Interviewer: The target is a DUF1877 family protein from Streptomyces, or possibly one domain of it: MSAEFTMRRISPVVYDRMMRGEPPFPYRYVAESGQVAKRWEITAVILAHGNQADPGPAVAIVGGRRIPGEPDDHGGTRAFSAAEVVTVAQALEAFSEDEFQRRFERLDFTGVLGAESDGRPGHGIDIYLDCLHHLRAFYGAAGRAGNAMMLWLA

The starting design is an 80-residue minibinder: MLTNKEMKKIFDEFDKKILAFLKEAEEKGLADSEAYADLVWLAQDIYVKLEKEEITSEEFDEKYKKLKKLYDDLKKLANK

This is the structural model for those sequences.
Amino acid sequence: MSAEFTMRRISPVVYDRMMRGEPPFPYRYVAESGQVAKRWEITAVILAHGNQADPGPAVAIVGGRRIPGEPDDHGGTRAFSAAEVVTVAQALEAFSEDEFQRRFERLDFTGVLGAESDGRPGHGIDIYLDCLHHLRAFYGAAGRAGNAMMLWLA
Amino acid sequence: MLTNKEMKKIFDEFDKKILAFLKEAEEKGLADSEAYADLVWLAQDIYVKLEKEEITSEEFDEKYKKLKKLYDDLKKLANK
Repeated sequence: MSAEFTMRRISPVVYDRMMRGEPPFPYRYVAESGQVAKRWEITAVILAHGNQADPGPAVAIVGGRRIPGEPDDHGGTRAFSAAEVVTVAQALEAFSEDEFQRRFERLDFTGVLGAESDGRPGHGIDIYLDCLHHLRAFYGAAGRAGNAMMLWLA
Repeated sequence: MLTNKEMKKIFDEFDKKILAFLKEAEEKGLADSEAYADLVWLAQDIYVKLEKEEITSEEFDEKYKKLKKLYDDLKKLANK
């Protein structure tokens, strides 16, 4: 089963109201028009170096605070404040593509969605670099605009 | 009065306008406003109550009027 990772820029006003838990959370009007990052599973492992305890720039996919009162079915919805978006954007931008390539070539992806049975990624590196470039572009634009961010798996 | 089905039909037609407009509002920097937040929270409230069939015709009329005013006011700001 494949889950989509969706990102949506939201204003600080929306973020603050959402994190206070004001019902009903307006996810129909903020979530349904989000941007989907494909091939995120293998990309997240590369960015984290397989280290879920200190994921580094993989927080762009697996991080964020849970939104109060949201059901936690199917991965839950998480958020970053505008300040956190800037920090994540900087971490994504600073991440070396040479290091991305080294990890792509050397890590064992056994058990990761999208990996083959021998632990190799199911696609060439350009597919996963496209995901990194998409994350950089999205977080960078959000950071420059002073936006917060919503993240969810669907 | 209106049945839930009739209210949903009315709301769904206007909801399409709201969803299309939200993209424009974000591009014009209006997403930072309390008016934007008021619009999306009220729209969500009406939507959920219609799905659960927990709204009367009187409550719908009141909230729908407020929704249209919030939309119109925000639309005017977008056109300045």

How does it sit?

Designer: Its first two helices and the loop between them lie against the target. The binder's D15, I18, L19, L22, V40, A43 and Q44 gather around the target's Y29, while its W41 rests among the target's V14, R17, M18, P24 and P26. Salt bridges reach the target's R8, R17 and R28. All structures and outcomes here are a model's predictions, plausible but unconfirmed by measurement. Each variant is compared with the reference, the best design so far.

Interviewer: Take the mutations Q44V+D45S, in the second helix. Q44 lies along the target's P24, F25, P26 and Y29 and hydrogen-bonds to the backbone of R28, while D45 touches P24.

Designer: This variant is a poorer predicted binder. Valine loses F25 and the hydrogen bond, and serine only grazes P24. Shorter side chains probably cover this loop less well, though the two effects can't be separated.

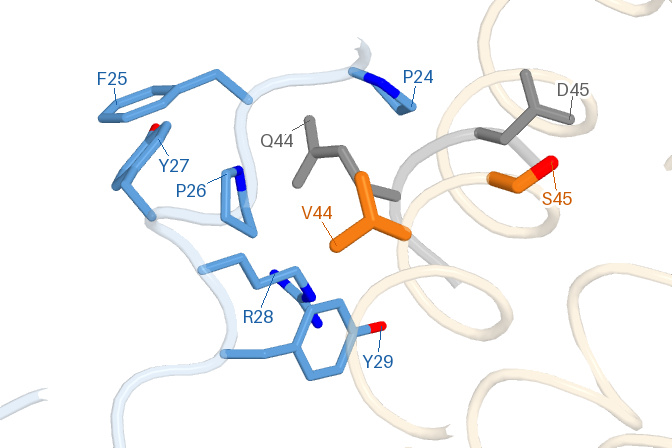
Q44V+D45S beside target residues P24 to Y29, with old side chains gray, new ones orange and the target's residues blue. Here and below, any dashes link polar atoms that lie close in one sampled model; the description keeps to bonds found in a majority of the models.

Interviewer: What about E34D? E34 forms a salt bridge with the target's R17.

Designer: The mutation is predicted to be harmful. Aspartate keeps the charge but is a carbon shorter, and it just brushes the target's V13. The bridge is gone, although that alone may not explain the result.

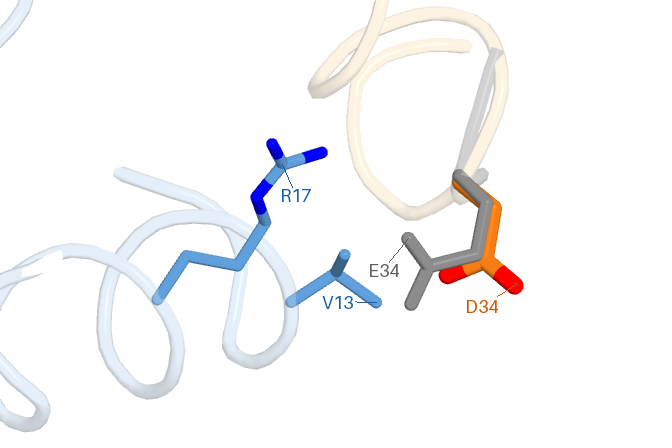
E34D with the target's V13 and R17.

Interviewer: D15, in the first helix, pairs with the target's R28 and both hydrogen-bonds to and rests against Y29. What does D15L do?

Designer: It gives a much poorer predicted binder, which the model cannot place reliably. Leucine offers neither a charge for the arginine nor an acceptor for the tyrosine's hydroxyl, so this spot likely needs polar chemistry.

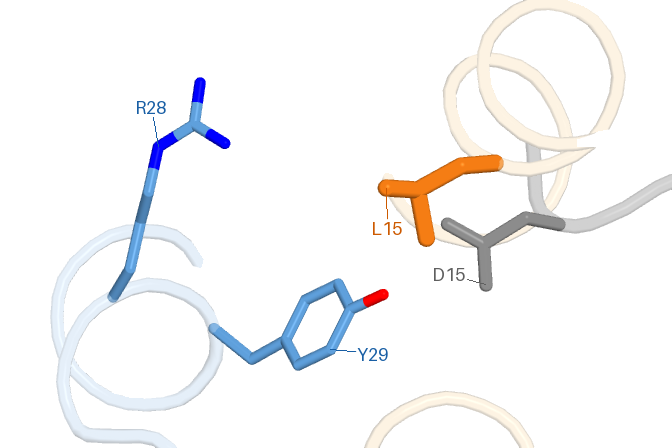
D15L with the target's R28 and Y29.

Interviewer: Y47 leans on the target's R28. How does Y47H fare?

Designer: That swap is predicted to be harmless. Histidine leans on R28 too, suggesting that a smaller flat ring serves as well.

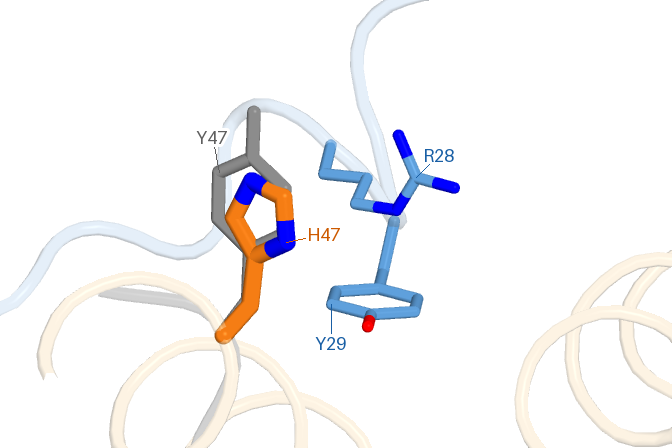
Y47H with the target's R28 and Y29.

Interviewer: In the binder's loop, D32 skims the target's S11, P12 and V13, and S33 skims V13. What happens with D32N+S33T?

Designer: The variant is a better predicted binder and becomes the reference. N32 settles against S11 and P12 and hydrogen-bonds to the backbone of V13, while T33 remains marginal. A neutral amide may suit this uncharged patch better than an acid, but neither mutation is seen alone.

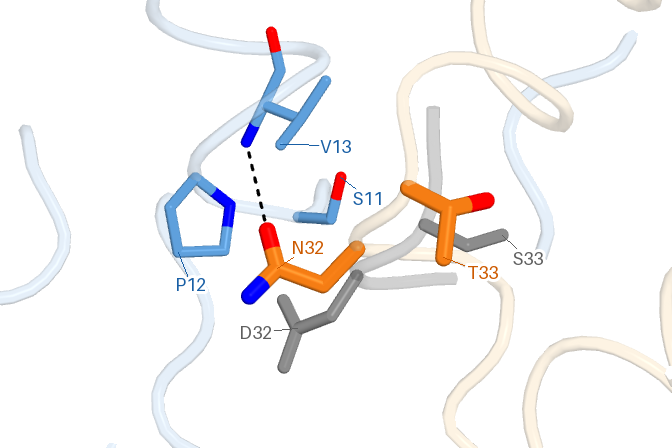
D32N+S33T with the target's S11, P12 and V13.

Interviewer: And I18L+N32V? I18 touches the target's Y29, and N32 has the contacts you just described.

Designer: Together they are predicted to be harmful. Leucine still meets Y29, but valine keeps only a faint contact with S11. Elsewhere, W41 gains contact with the target's P24, and Q44 with Y27. The looser fit at 32 is a plausible cause, though I18L could contribute.

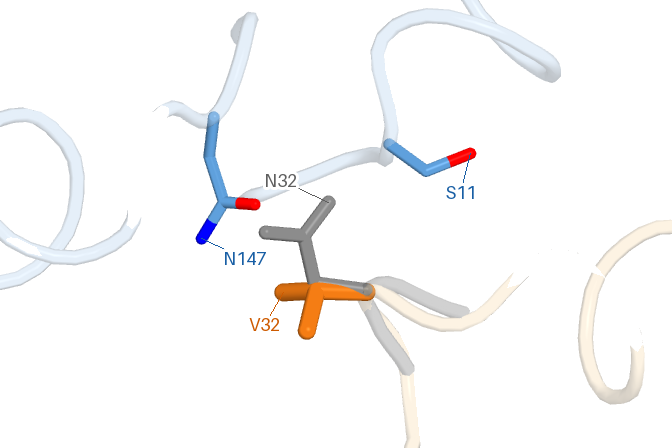
N32V with the target's S11 and N147, the old binder laid onto the new pose.

Interviewer: Consider Q44M, replacing the glutamine that runs along the target's P24 to Y29 and bonds to the backbone of R28.

Designer: Predicted binding is about unchanged. Methionine gives up the hydrogen bond but lies against P24, P26, Y27, R28 and Y29. The binder's V48 also reaches P24, and its E26 pairs with R8. A long, flexible side chain seems able to compensate through packing.

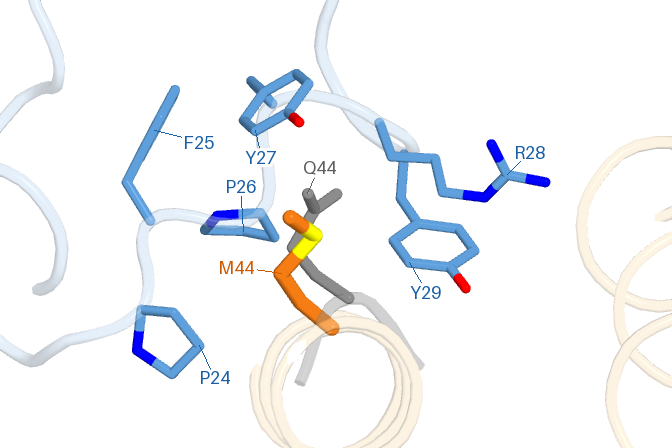
Q44M with target residues P24 to Y29.

Interviewer: W41 contacts the target's V14, R17, M18 and P26 and hydrogen-bonds to the backbone at E22 and P24. D45 touches P24. What of W41F+D45E?

Designer: The pair is predicted to be harmless. Phenylalanine lacks the indole NH for those bonds, yet fits against V14, R17, E22 and P26, and E45 stays on P24. N32 loses its hydrogen bond, while the binder's E26 gains the target's R9 and N147, and Y36 gains S11. Those additions may offset the losses.

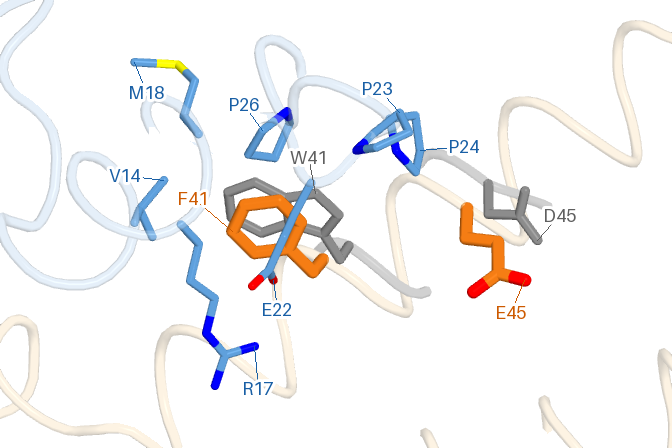
W41F+D45E with the target's V14, R17, M18, E22, P23, P24 and P26.

Interviewer: A37 sits against the target's R17, and A43 against Y29. How does A37L+A43K turn out?

Designer: It is predicted to be very harmful, and no dependable binding arrangement emerges. Both alanines are probably in tight spaces that larger side chains would crowd, but either mutation could be responsible.

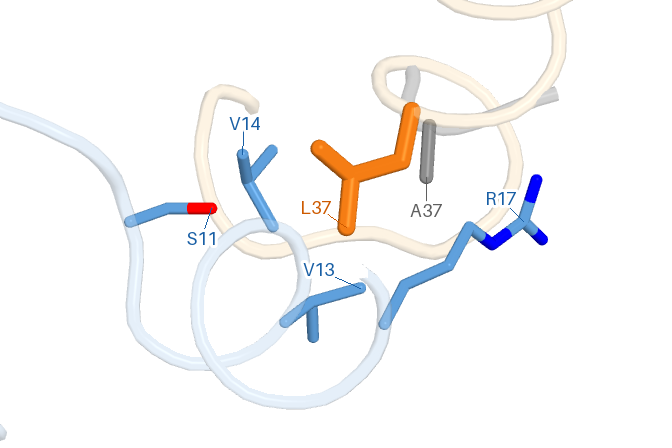
A37L with the target's S11, V13, V14 and R17, the variant laid onto the earlier design's pose.

Interviewer: Then I18G+A31G. I18 touches the target's Y29, and the binder's A31 makes a backbone hydrogen bond with S11.

Designer: The result is a poorer predicted binder. G31 retains the bond, but G18 has no consistent contact with the target. Besides removing packing, glycine could loosen both the helix and the loop.

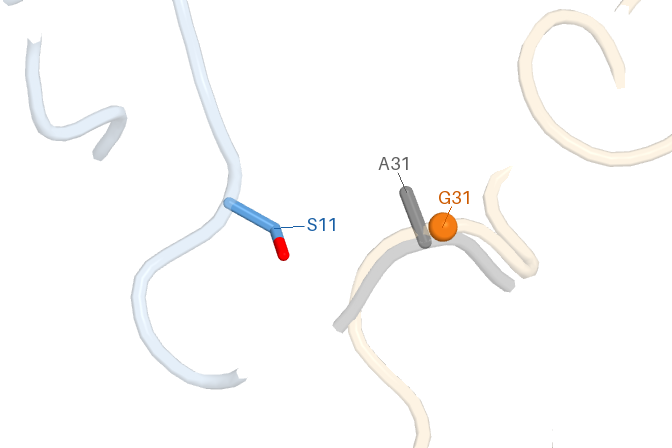
A31G with the target's S11.

Interviewer: In this reference, the binder's E26 rests on the target's A31, and Y47 on R28. What does E26S+Y47F bring?

Designer: It is predicted to be neutral. Serine hydrogen-bonds to the target's E32, and phenylalanine spreads across Y27, R28 and Y29. Y36, W41 and Q44 pick up contacts, while N32 loses its hydrogen bond. Position 26 looks adaptable, and the hydroxyl at 47 seems dispensable.

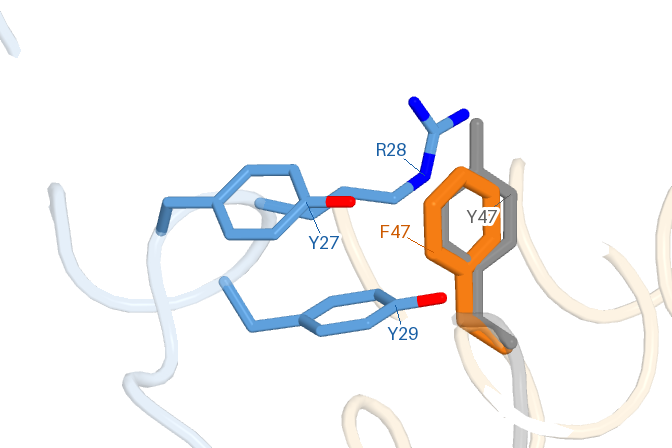
Y47F with the target's Y27, R28 and Y29.

Interviewer: What about A31V alone, where the binder's backbone bonds to the target's S11?

Designer: That makes a poorer predicted binder. Valine keeps the bond and adds packing against S11, but neighboring N32 loses its bond to V13. Since that loss also occurs in harmless variants, it can't be the whole explanation. A branched side chain may sit awkwardly in this loop.

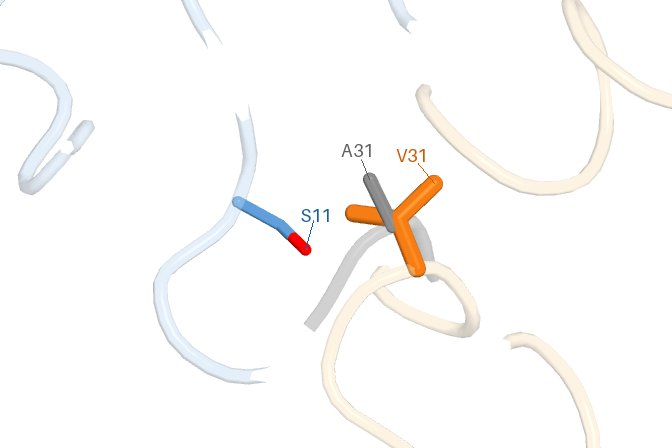
A31V with the target's S11.

Interviewer: V40 nestles against the target's P26 and Y29, and A43 also meets Y29. How does V40G+A43Q do?

Designer: The predicted harm is large. Glycine hardly reaches either ring, though glutamine still touches Y29. D15 loses its hold on Y29, and N32 its hydrogen bond. A cavity at 40, crowding at 43, or both may disturb the seat for the target's tyrosine.

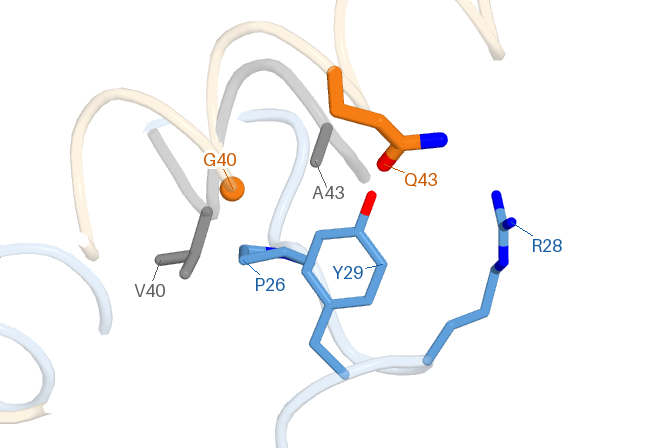
V40G+A43Q with the target's P26, R28 and Y29.

Interviewer: D45 touches the target's P24. What follows from D45Y?

Designer: It is predicted to be harmless. Tyrosine touches the same proline and nothing more, so the position appears fairly indifferent to charge and added bulk.

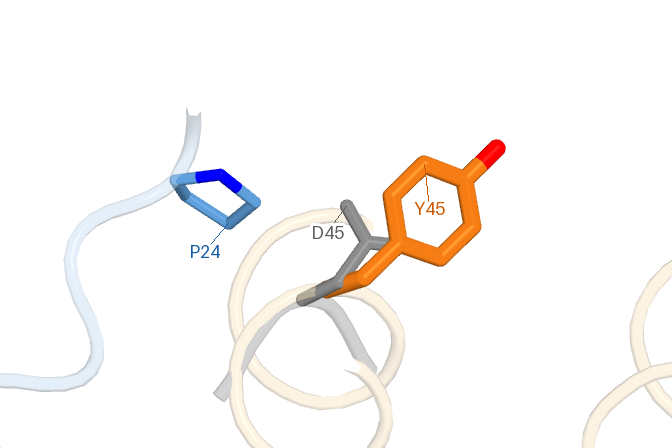
D45Y with the target's P24.

Interviewer: And V40I, at the valine against the target's P26 and Y29?

Designer: This mutation is predicted to be helpful, and it joins D32N+S33T in the reference. Isoleucine has the same partners, and its extra carbon probably fills the hydrophobic space beside them more snugly. The binder's E26 also pairs with the target's R8, and W41 gains packing against E22.

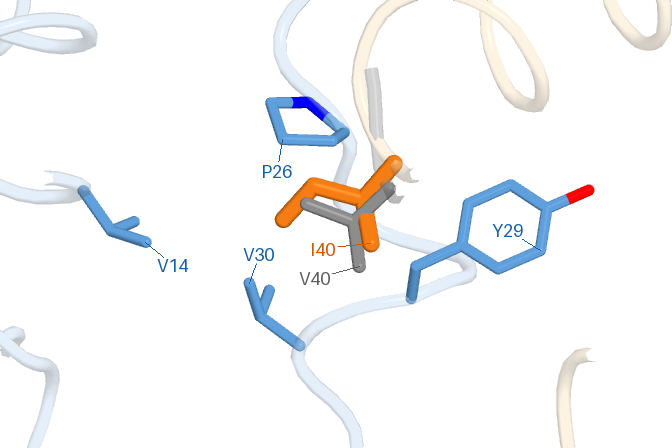
V40I with the target's V14, P26, Y29 and V30.

Interviewer: E34 now only brushes the target's V13 and R17. Q44 lies along the P24 to Y29 stretch, bonding to the backbone of Y27 and R28. What about E34L+Q44L?

Designer: That variant is a far poorer predicted binder. L34 just grazes V13, and L44 keeps only P24, P26 and Y29, without hydrogen bonds. Y36 and A37 gain contacts, but E26 loses its salt bridge and N32 lets go of S11 and V13. Leucine, like valine, may lack the reach of glutamine or methionine, though E34L could share the blame.

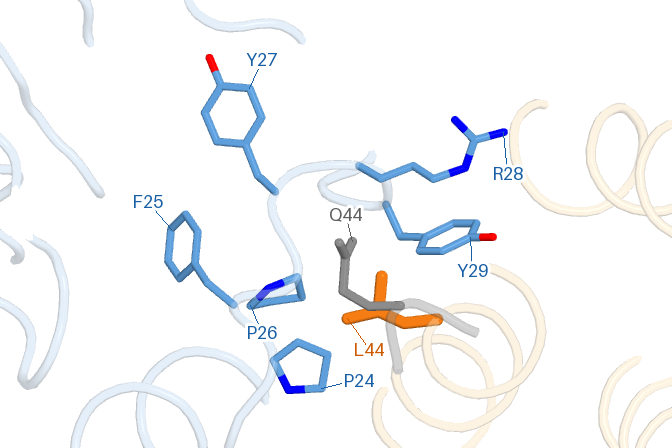
Q44L with target residues P24 to Y29.

Interviewer: How about E34A, removing that light touch on the target's V13 and R17?

Designer: It makes little difference to predicted binding. Alanine stays faintly in touch with V13, so this reference apparently needs no acid at 34. That casts suspicion on Q44L in the previous pair, although alanine can't tell us how leucine behaves. It also leaves the cost of E34D, in the starting design, partly unexplained.

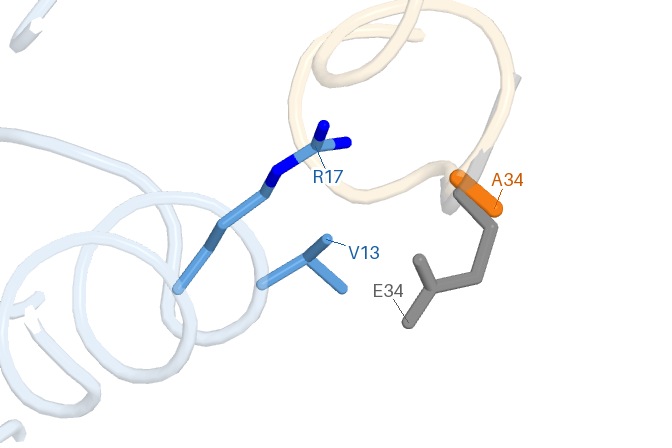
E34A with the target's V13 and R17.

Interviewer: Now W41F+D45Y. W41 contacts the target's V14, R17, M18, E22, P24 and P26, with its backbone hydrogen bonds, and D45 touches P24.

Designer: Here the prediction is for a poorer binder. F41 loses M18, P24 and the bonds, while Y45 stays on P24. V48 gains P24, but E26 loses R8 and Y36 loses V14. D45Y alone is harmless in the earlier reference, which points toward the missing tryptophan. Yet W41F+D45E is harmless there too, so the cost seems to depend on context.

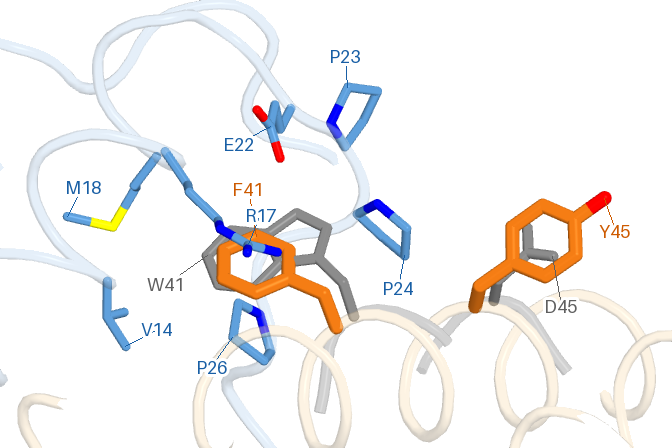
W41F+D45Y with the target's V14, R17, M18, E22, P23, P24 and P26.

Interviewer: What does D15E+A31S do? D15 engages the target's R28 and Y29, and the binder's A31 bonds through its backbone to S11.

Designer: The combination is predicted to be harmless. Glutamate preserves the salt bridge and hydrogen bond, and serine keeps the link to S11. Y47 gains a hydrogen bond to R28, while I18 slips off Y29. Keeping an acid at 15 and a small residue at 31 is probably what allows this.

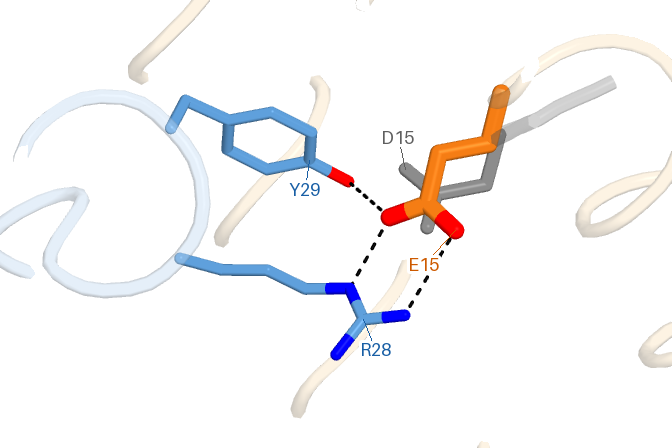
D15E with the target's R28 and Y29.

Interviewer: Which design comes out best overall?

Designer: The one carrying D32N+S33T+V40I, a far better predicted binder than the start, with a confidently modelled interface: MLTNKEMKKIFDEFDKKILAFLKEAEEKGLANTEAYADLIWLAQDIYVKLEKEEITSEEFDEKYKKLKKLYDDLKKLANK

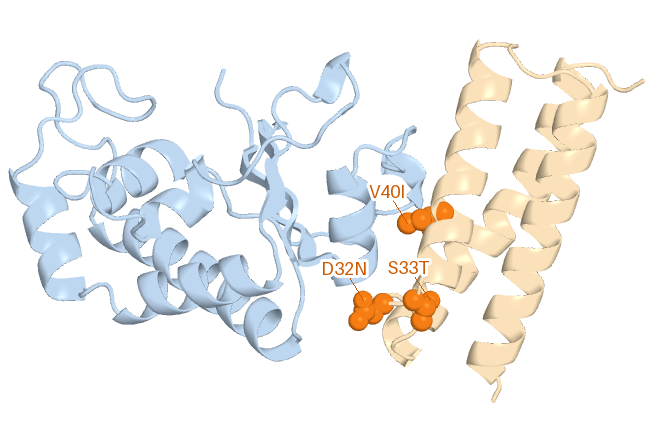
The whole final complex, with the target pale blue, the binder pale orange and side chains that differ from the start as orange spheres.

Interviewer: So what does this target want from a binder?

Designer: The predictions favor a close fit around the target's Y29 and its neighboring loop. On the binder, that means an acid at 15 to meet R28 and Y29, isoleucine at 40 against P26 and Y29, and hydrophobic support from 18, 19 and 22. Position 44 does best with a long, unbranched side chain, glutamine or methionine. Tryptophan is the safer choice at 41, where it combines broad packing with hydrogen bonds to the target's backbone.

Near the target's S11 to V13, the predictions favor alanine or serine at 31, followed by asparagine and threonine. There is more freedom at 26 and 45, and 47 accepts several aromatic rings.

They argue against leucine at 15, valine at 31 and aspartate at 34. With less certainty, because these mutations come in pairs, they also discourage glycine at 18 or 40, valine at 32, valine or leucine at 44, and bulky replacements for the alanines at 37 and 43.